# A nanobody against Meloidogyne L-dopachrome isomerase

The surface this nanobody covers on L-dopachrome isomerase from Meloidogyne has three parts: a stretch near the N terminus, a short loop carrying an aspartate and a proline, and a charged helix with the loop that follows it. All structures and outcomes described here are computed predictions, and none has been measured.

Target sequence: MPILQVFTNIASKSIPSEFSKAAKIIANLTGKKEASVMVLVNAGNVGCFGGSTDPFIYAELQSIGGFTDPNKVTGEMTKLFTEHFGVPGSRVYMKLTGPDANQIACDGKLKG

Starting nanobody: QVQLQESGGGLVQAGGSLRLSCAASGTKYRIILKGWYRQAPGKEREFVAAIDSYGSTAYADSVKGRFTISRDNAKNTVYLQMNSLKPEDTAVYYCAVKTLDSRTMVIDTYWGQGTQVTVSS

Structure prediction before any mutation:
């Protein structure tokens, strides 16, 4: 059950409709099924980073049990953001988290 | 609105080199990303290389170590140096730029007409 949340100051109309490819990439990077991947893009935020209103991304990716290779995960995800959003990698910040299964619920039931 | 003029394509023997150029003009908006994509017959257009406004570069795995992207900001031009070319590199190469309208935070993508690169074995 990976969840990607993306927060950006990019206008919502500029978010590619085909960002669904992110779910397949996340499934491959986490070893989880694509059907279990959630991707949420929060666009149109007001904000700045490093004293600049140039485009930026803050992303959180969580997956139960964490990540075998977090450096690979961040590298591949940053390439994805640069390719699809045009945001420089230096303006992409990611937080990776590995919650316990007993901290995640679906259909009112804990995964653990 | 944005005019992209590619040059430098052609026919080359395997192991050879080519240098692509792309000059951008006709925009009042800031260019935040310049890049190269390619499309072989019957395949989807794929990413090759990009350089952002901060000078950071990214490459497709298939071209790392062989291709180098660079830019001349004064001429608003991006270059792709392609070394150790393989028949698999045969494709139409497209220049692309992304612009930012800082008033609206809208990013637009503009494409060149493409230049043919053919690598013979």
């Amino acid at each position: 059950m990976p969840i990607l949340q993306v927060f950006t100051n990019i206008a919502s109309k500029s978010i590619p409709s085909e960002f669904s490819k992110a779910a397949k990439i996340i499934a491959n990077l986490t070893g989880k099924k694509e059907a279990s991947v959630m991707v949420l893009v929060n666009a149109g935020n007001v904000g700045c980073f490093g004293g600049s209103t140039d485009p930026f991304i803050y992303a959180e990716l969580q997956s139960i049990g964490g990540f075998t290779d977090p450096n690979k995960v961040t590298g591949e995800m940053t390439k994805l953001f640069t390719e699809h959003f045009g945001v420089p990698g230096s303006r992409v910040y990611m937080k990776l988290t590995g919650p316990d299964a007993n901290q995640i619920a679906c259909d009112g039931k804990l995964k653990g | 609105q944005v005019q992209l003029q590619e040059s430098g394509g052609g026919l080359v023997q395997a192991g050879g080199s080519l240098r692509l150029s792309c000059a951008a003009s006709g925009t009042k908006y800031r260019i935040i990303l310049k890049g190269w994509y390619r499309q072989a017959p019957g395949k989807e257009r794929e990413f090759v290389a990009a350089i952002d406004s901060y000078g950071s570069t990214a490459y497709a795995d298939s071209v790392k170590g062989r291709f180098t992207i660079s830019r001349d900001n004064a001429k608003n031009t991006v270059y792709l140096q392609m070394n150790s070319l393989k028949p698999e590199d045969t494709a139409v190469y497209y220049c692309a730029v992304k612009t930012l309208d800082s008033r609206t935070m809208v990013i637009d993508t503009y494409w060149g007409q493409g230049t043919q690169v053919t690598v013979s074995s």

Numbering is sequential along each chain rather than by an antibody scheme. The binder's CDR3 lies along target N9 to S14 and reaches target P55. CDR1 and CDR2 face target D54, G86 and P88, while the framework meets target K79 and E83 on the helix. Mutations are always in the binder, and each mutant is built on and compared with the reference, the best design so far.

## The three binding loops

We begin with M105W and I107F. M105 rests on target N9, I10 and P55 and shares a backbone hydrogen bond with A11; I107 touches target I10 and makes a backbone hydrogen bond to S14. The mutant's predicted affinity, set against the reference, comes out far behind. No reliable bound structure emerges, perhaps because the two rings need more room than this stretch offers.

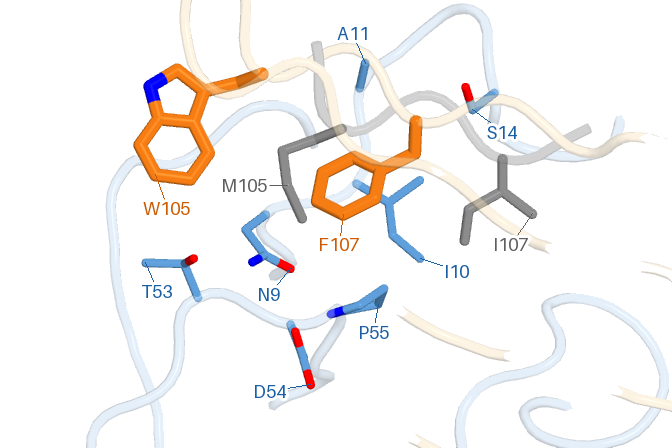
M105W and I107F beside target I10, A11 and P55, with old side chains gray, new ones orange and target residues blue. Here and below, any dashes link polar atoms that lie close in one sampled model; the description keeps to bonds found in a majority of the models.

Next come I32T and D52R, where I32 grazes target G86 and D52 lies against target P88. This mutant probably binds much less strongly. It cannot be placed on the target with confidence, so contacts cannot tell us which mutation is responsible.

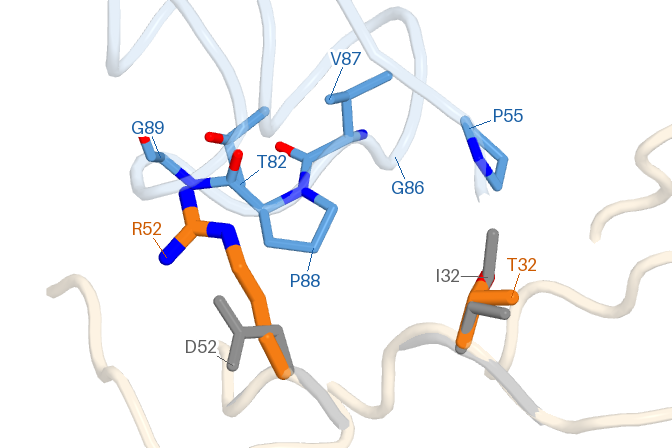
I32T and D52R, overlaid on the reference pose, near target G86 and P88.

R30N and V106P replace an arginine salt-bridged to target D54 and a valine touching target K13. If we introduce both, we expect far looser binding. The pose is uncertain, but either change could hurt: asparagine cannot form the salt bridge, and proline constrains the CDR3 backbone.

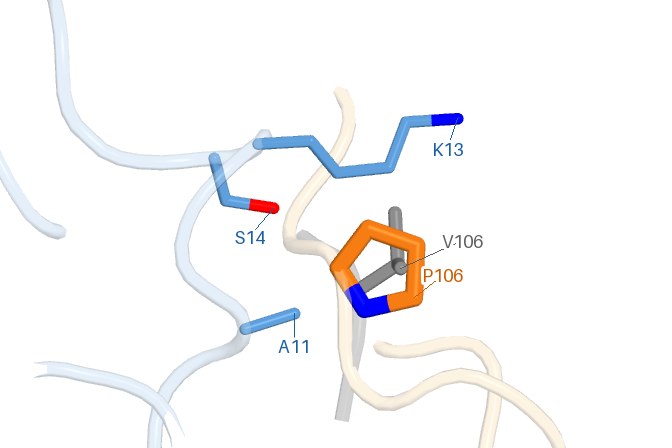
V106P, overlaid on the reference pose, near target K13 and S14.

## CDR2 and the loop around target P88

D52M changes only the aspartate against target P88. With this mutation, affinity will probably increase. Methionine touches target T82 and G86 as well as P88, binder Y37 gains a hydrogen bond to the backbone of target E83, and binder K98 meets target F85. An uncharged side chain seems to suit this uncharged patch, and the mutant becomes the reference.

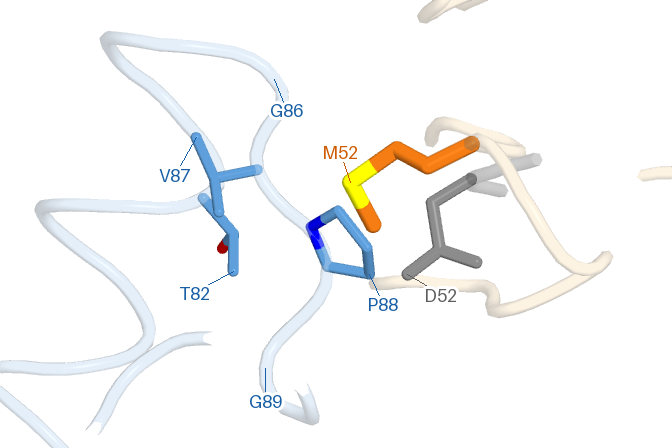
D52M with target T82, G86 and P88.

M52T replaces that methionine, and Y54W replaces a tyrosine that hydrogen-bonds to target D54 and touches P88 and R91. Put simply, the pair is predicted to make the binder stick more tightly. T52 keeps only target P88, while W54 retains the hydrogen bond and spreads over target D54, P55 and P88. Binder Y59 adds a backbone hydrogen bond to target K79. The broader ring may help, though neither mutation is tested alone. Both are carried forward.

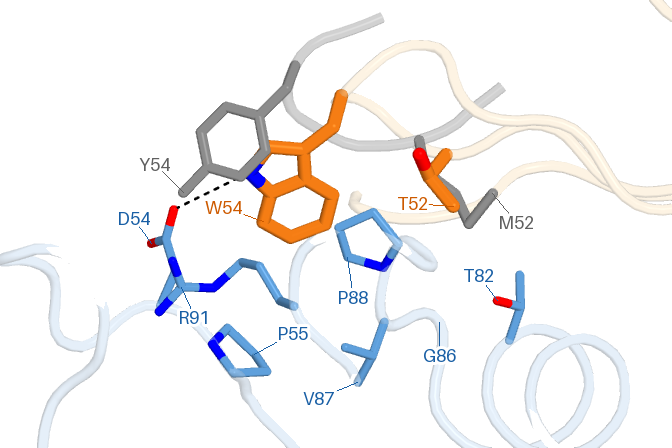
M52T and Y54W with target D54, P55 and P88.

L33R and S56R alter residues that sit on target G86 and P88, respectively. Carrying both, the nanobody is probably a much weaker binder than the reference. R33 hydrogen-bonds to the backbone of target T82, but R56 only brushes target S90, and binder Y59 loses its bond. Two long, charged side chains may be hard to accommodate here.

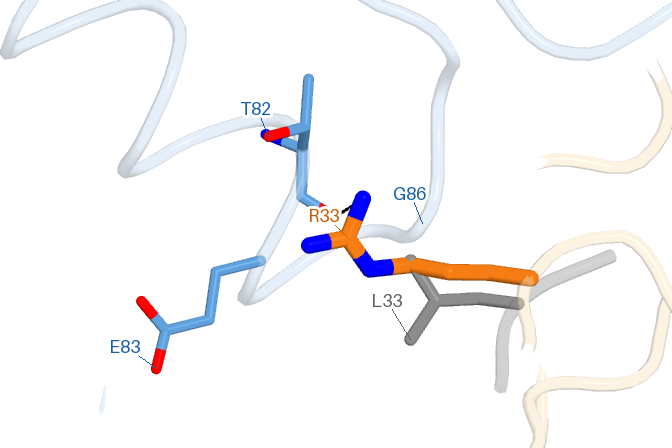
L33R with target T82, E83 and G86.

S56L changes the serine on target P88 by itself. Its computed affinity comes out far behind that of the reference. Leucine still touches that proline, but binder W54 loses its hydrogen bond to target D54 and its contact with P55. Extra bulk at 56 apparently displaces the nearby tryptophan.

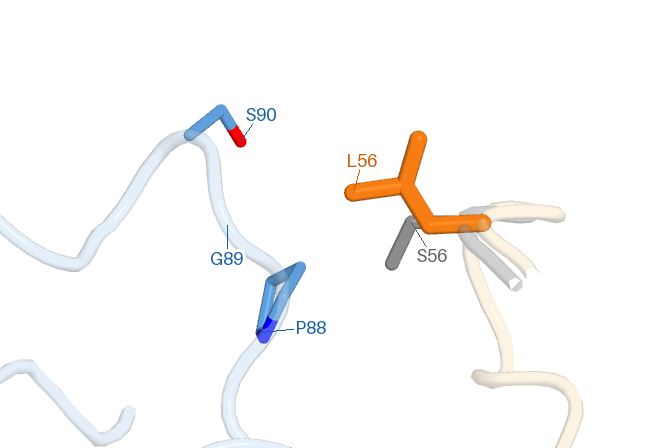
S56L with target P88, G89 and S90.

## From the N-terminal stretch to the helix

M105T and V106F change the methionine spanning target N9, I10 and P55 and the valine on target K13. The mutant probably binds far less strongly. T105 hydrogen-bonds to the backbone of target N9 and A11 but no longer reaches P55, while F106 adds target S14. The new contacts may not repay the loss of methionine's nonpolar reach.

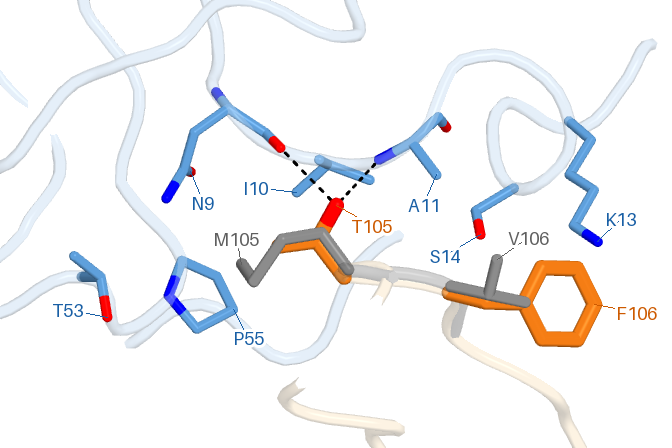
M105T and V106F with target N9, A11, K13 and P55.

W54K replaces the ring lying across target D54, P55 and P88. If we introduce it, we expect looser binding. Of the three, lysine keeps only P88, forming no salt bridge with the aspartate. Binder S56 and I107 gain contacts, but these apparently cannot make up for the ring.

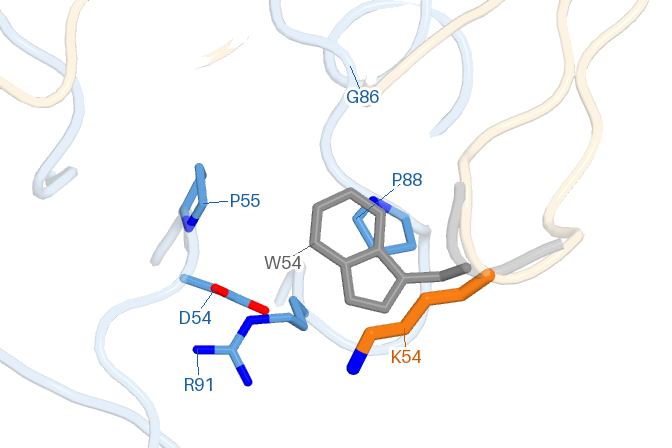
W54K with target D54, P55 and P88.

K98R alters a lysine that only skims target E83 through G86. With this change, affinity will probably fall sharply. Arginine nevertheless hydrogen-bonds to the backbone of target E83 and rests against H84, so the contacts do not explain the result.

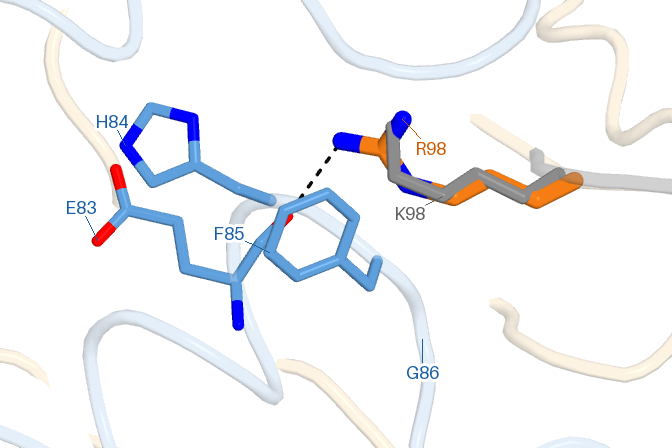
K98R with target E83, H84 and F85.

I32V trims one carbon from a side chain resting on target G86. Put simply, it is predicted to make the binder stick less tightly. Valine hardly reaches the glycine, which suggests that close packing matters here.

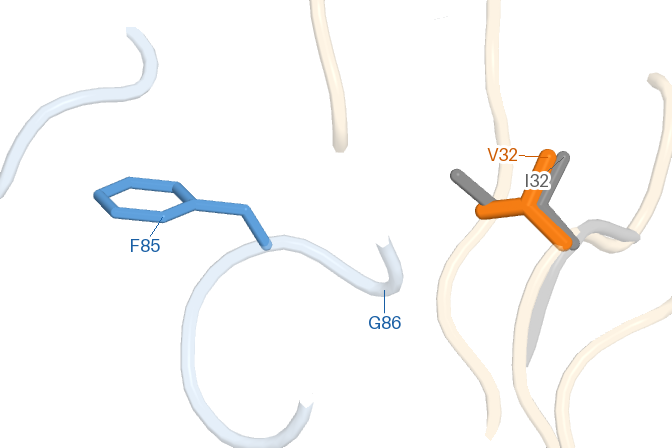
I32V with target F85 and G86.

In T52Q with A58E, the old threonine touches target P88 and the alanine just reaches target K79 and T82. Carrying these, the nanobody is probably a far weaker binder than the reference. No dependable pose is found, so the cause is unclear, and nothing supports a salt bridge between the new glutamate and target K79.

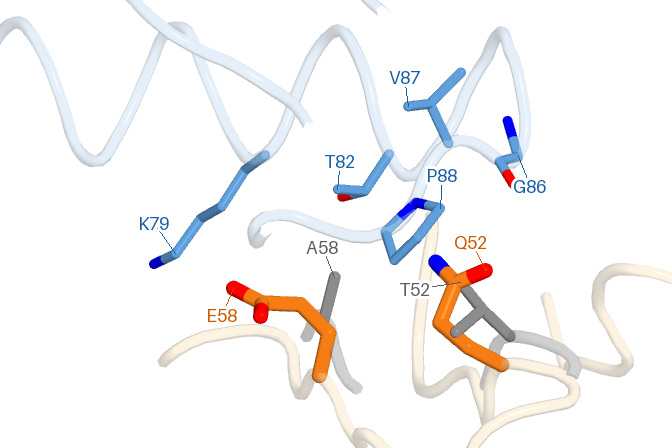
T52Q and A58E with target K79, T82 and P88.

## The nonpolar side chains of CDR3

V106I and I107N change the residues lying on target K13 and I10. Set against the reference, the modelled affinity comes out far behind. The binding pose is unresolved, though putting a polar amide against target I10 is a plausible cost.

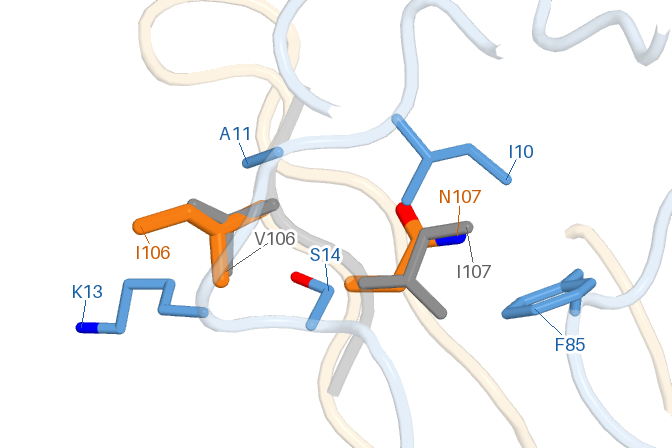
V106I and I107N, overlaid on the reference pose, near target I10, K13 and S14.

L100T, paired with V106I, replaces the leucine on target P55. This mutant probably binds much less strongly. I106 preserves valine's contact with target K13, but T100 scarcely reaches P55, and binder W54 loses both that proline and its hydrogen bond. Leucine may help seat the tryptophan, although its role is not isolated.

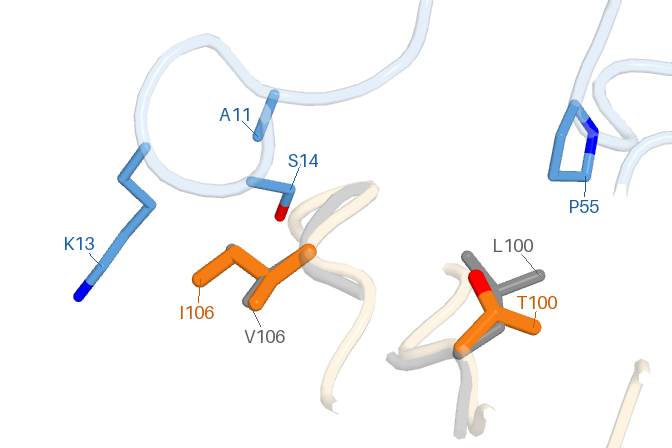
L100T and V106I with target K13 and P55.

## CDR1 and CDR2 at the end of the helix

L33T and S56V put branched side chains in place of those touching target G86 and P88. If we introduce them, we expect far looser binding. T33 nearly loses the glycine, and V56 stays on the proline. Binder W54 gives up the same contacts as with S56L, again suggesting crowding from position 56.

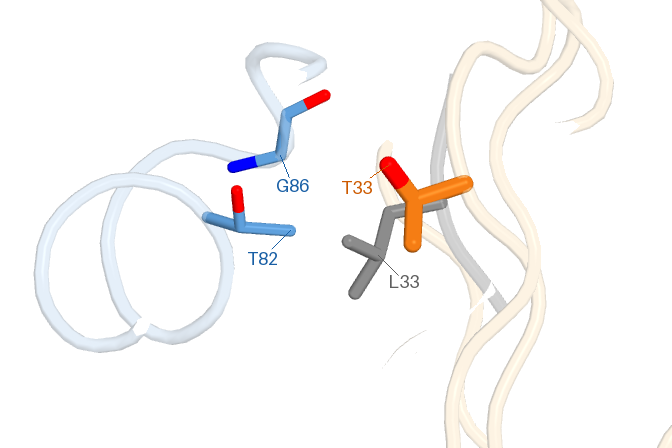
L33T with target T82 and G86.

L33V and V106T alter the residues against target G86 and K13. With this pair, affinity will probably drop steeply. There is no trustworthy pose to inspect, but both changes remove nonpolar surface, which may be the reason.

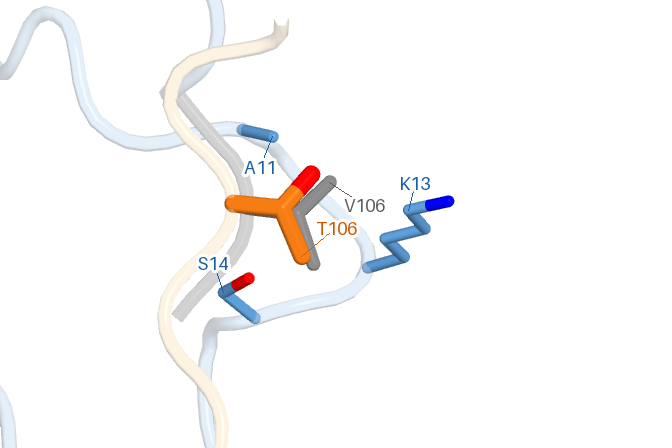
V106T with target A11, K13 and S14.

L33Y and A58I enlarge the leucine on target G86 and the alanine grazing target K79 and T82. Put simply, they are predicted to make the binder stick more tightly. Y33 covers target T82, E83 and G86, and I58 covers target K79, T82 and E83. Binder K98 gains a hydrogen bond to the backbone of target E83 and contact with F85. Together the mutations seem to fill space along the helix, and both enter the reference.

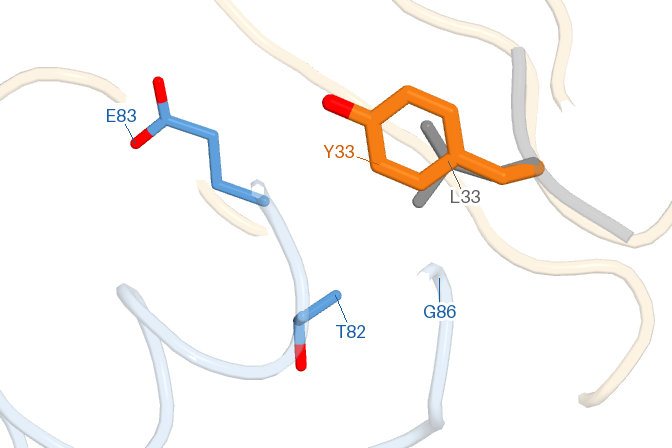
L33Y with target T82, E83 and G86.

I32L and Y33N replace an isoleucine now just brushing target F85 and G86 and the tyrosine on the helix. Carrying both, the nanobody is probably a much weaker binder than the reference. L32 reaches target P55 and G86, while N33 hydrogen-bonds to the backbone of target T82 but loses E83. Binder W54 and K98 each lose a hydrogen bond, so the damage may extend beyond the mutated positions.

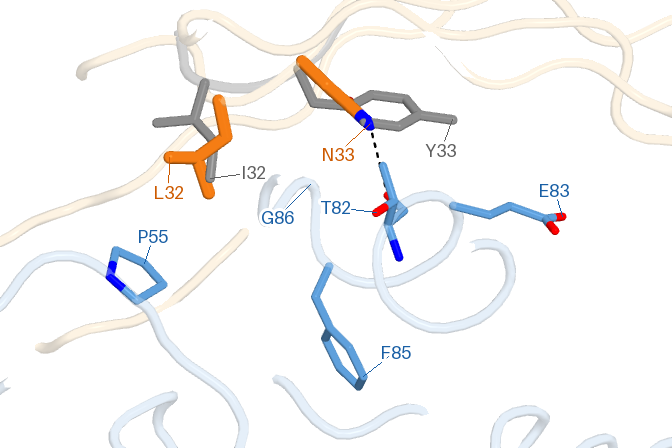
I32L and Y33N with target P55, T82, E83 and G86.

## The whole interface

The best design carries L33Y, D52T, Y54W and A58I, and is predicted to bind far more strongly than the starting nanobody.

Its sequence: QVQLQESGGGLVQAGGSLRLSCAASGTKYRIIYKGWYRQAPGKEREFVAAITSWGSTIYADSVKGRFTISRDNAKNTVYLQMNSLKPEDTAVYYCAVKTLDSRTMVIDTYWGQGTQVTVSS

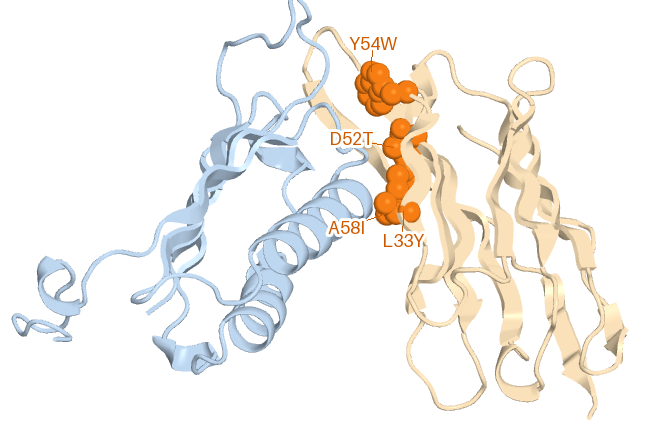
The final complex, with the target pale blue, the binder pale orange and the side chains that differ from the start as orange spheres.

The predictions favor broad packing on this target: tryptophan at binder position 54 across target D54, P55 and P88, and tyrosine at 33 together with isoleucine at 58 along the helix. Near target P88, they favor threonine or methionine at 52 and a small serine at 56.

They also favor keeping binder I32 and the nonpolar CDR3 residues L100, M105, V106 and I107, although those four are only ever mutated in double mutants. Binder R30 and D61 supply salt bridges to target D54 and K79, and lysine is preferred to arginine at 98.

The changes to avoid, on these predictions, are added bulk at 56, loss of the ring at 54, and shorter or polar replacements for the nonpolar contacts. Several mutants gain a hydrogen bond yet lose predicted affinity, so a new bond is a poor reason to give up existing packing.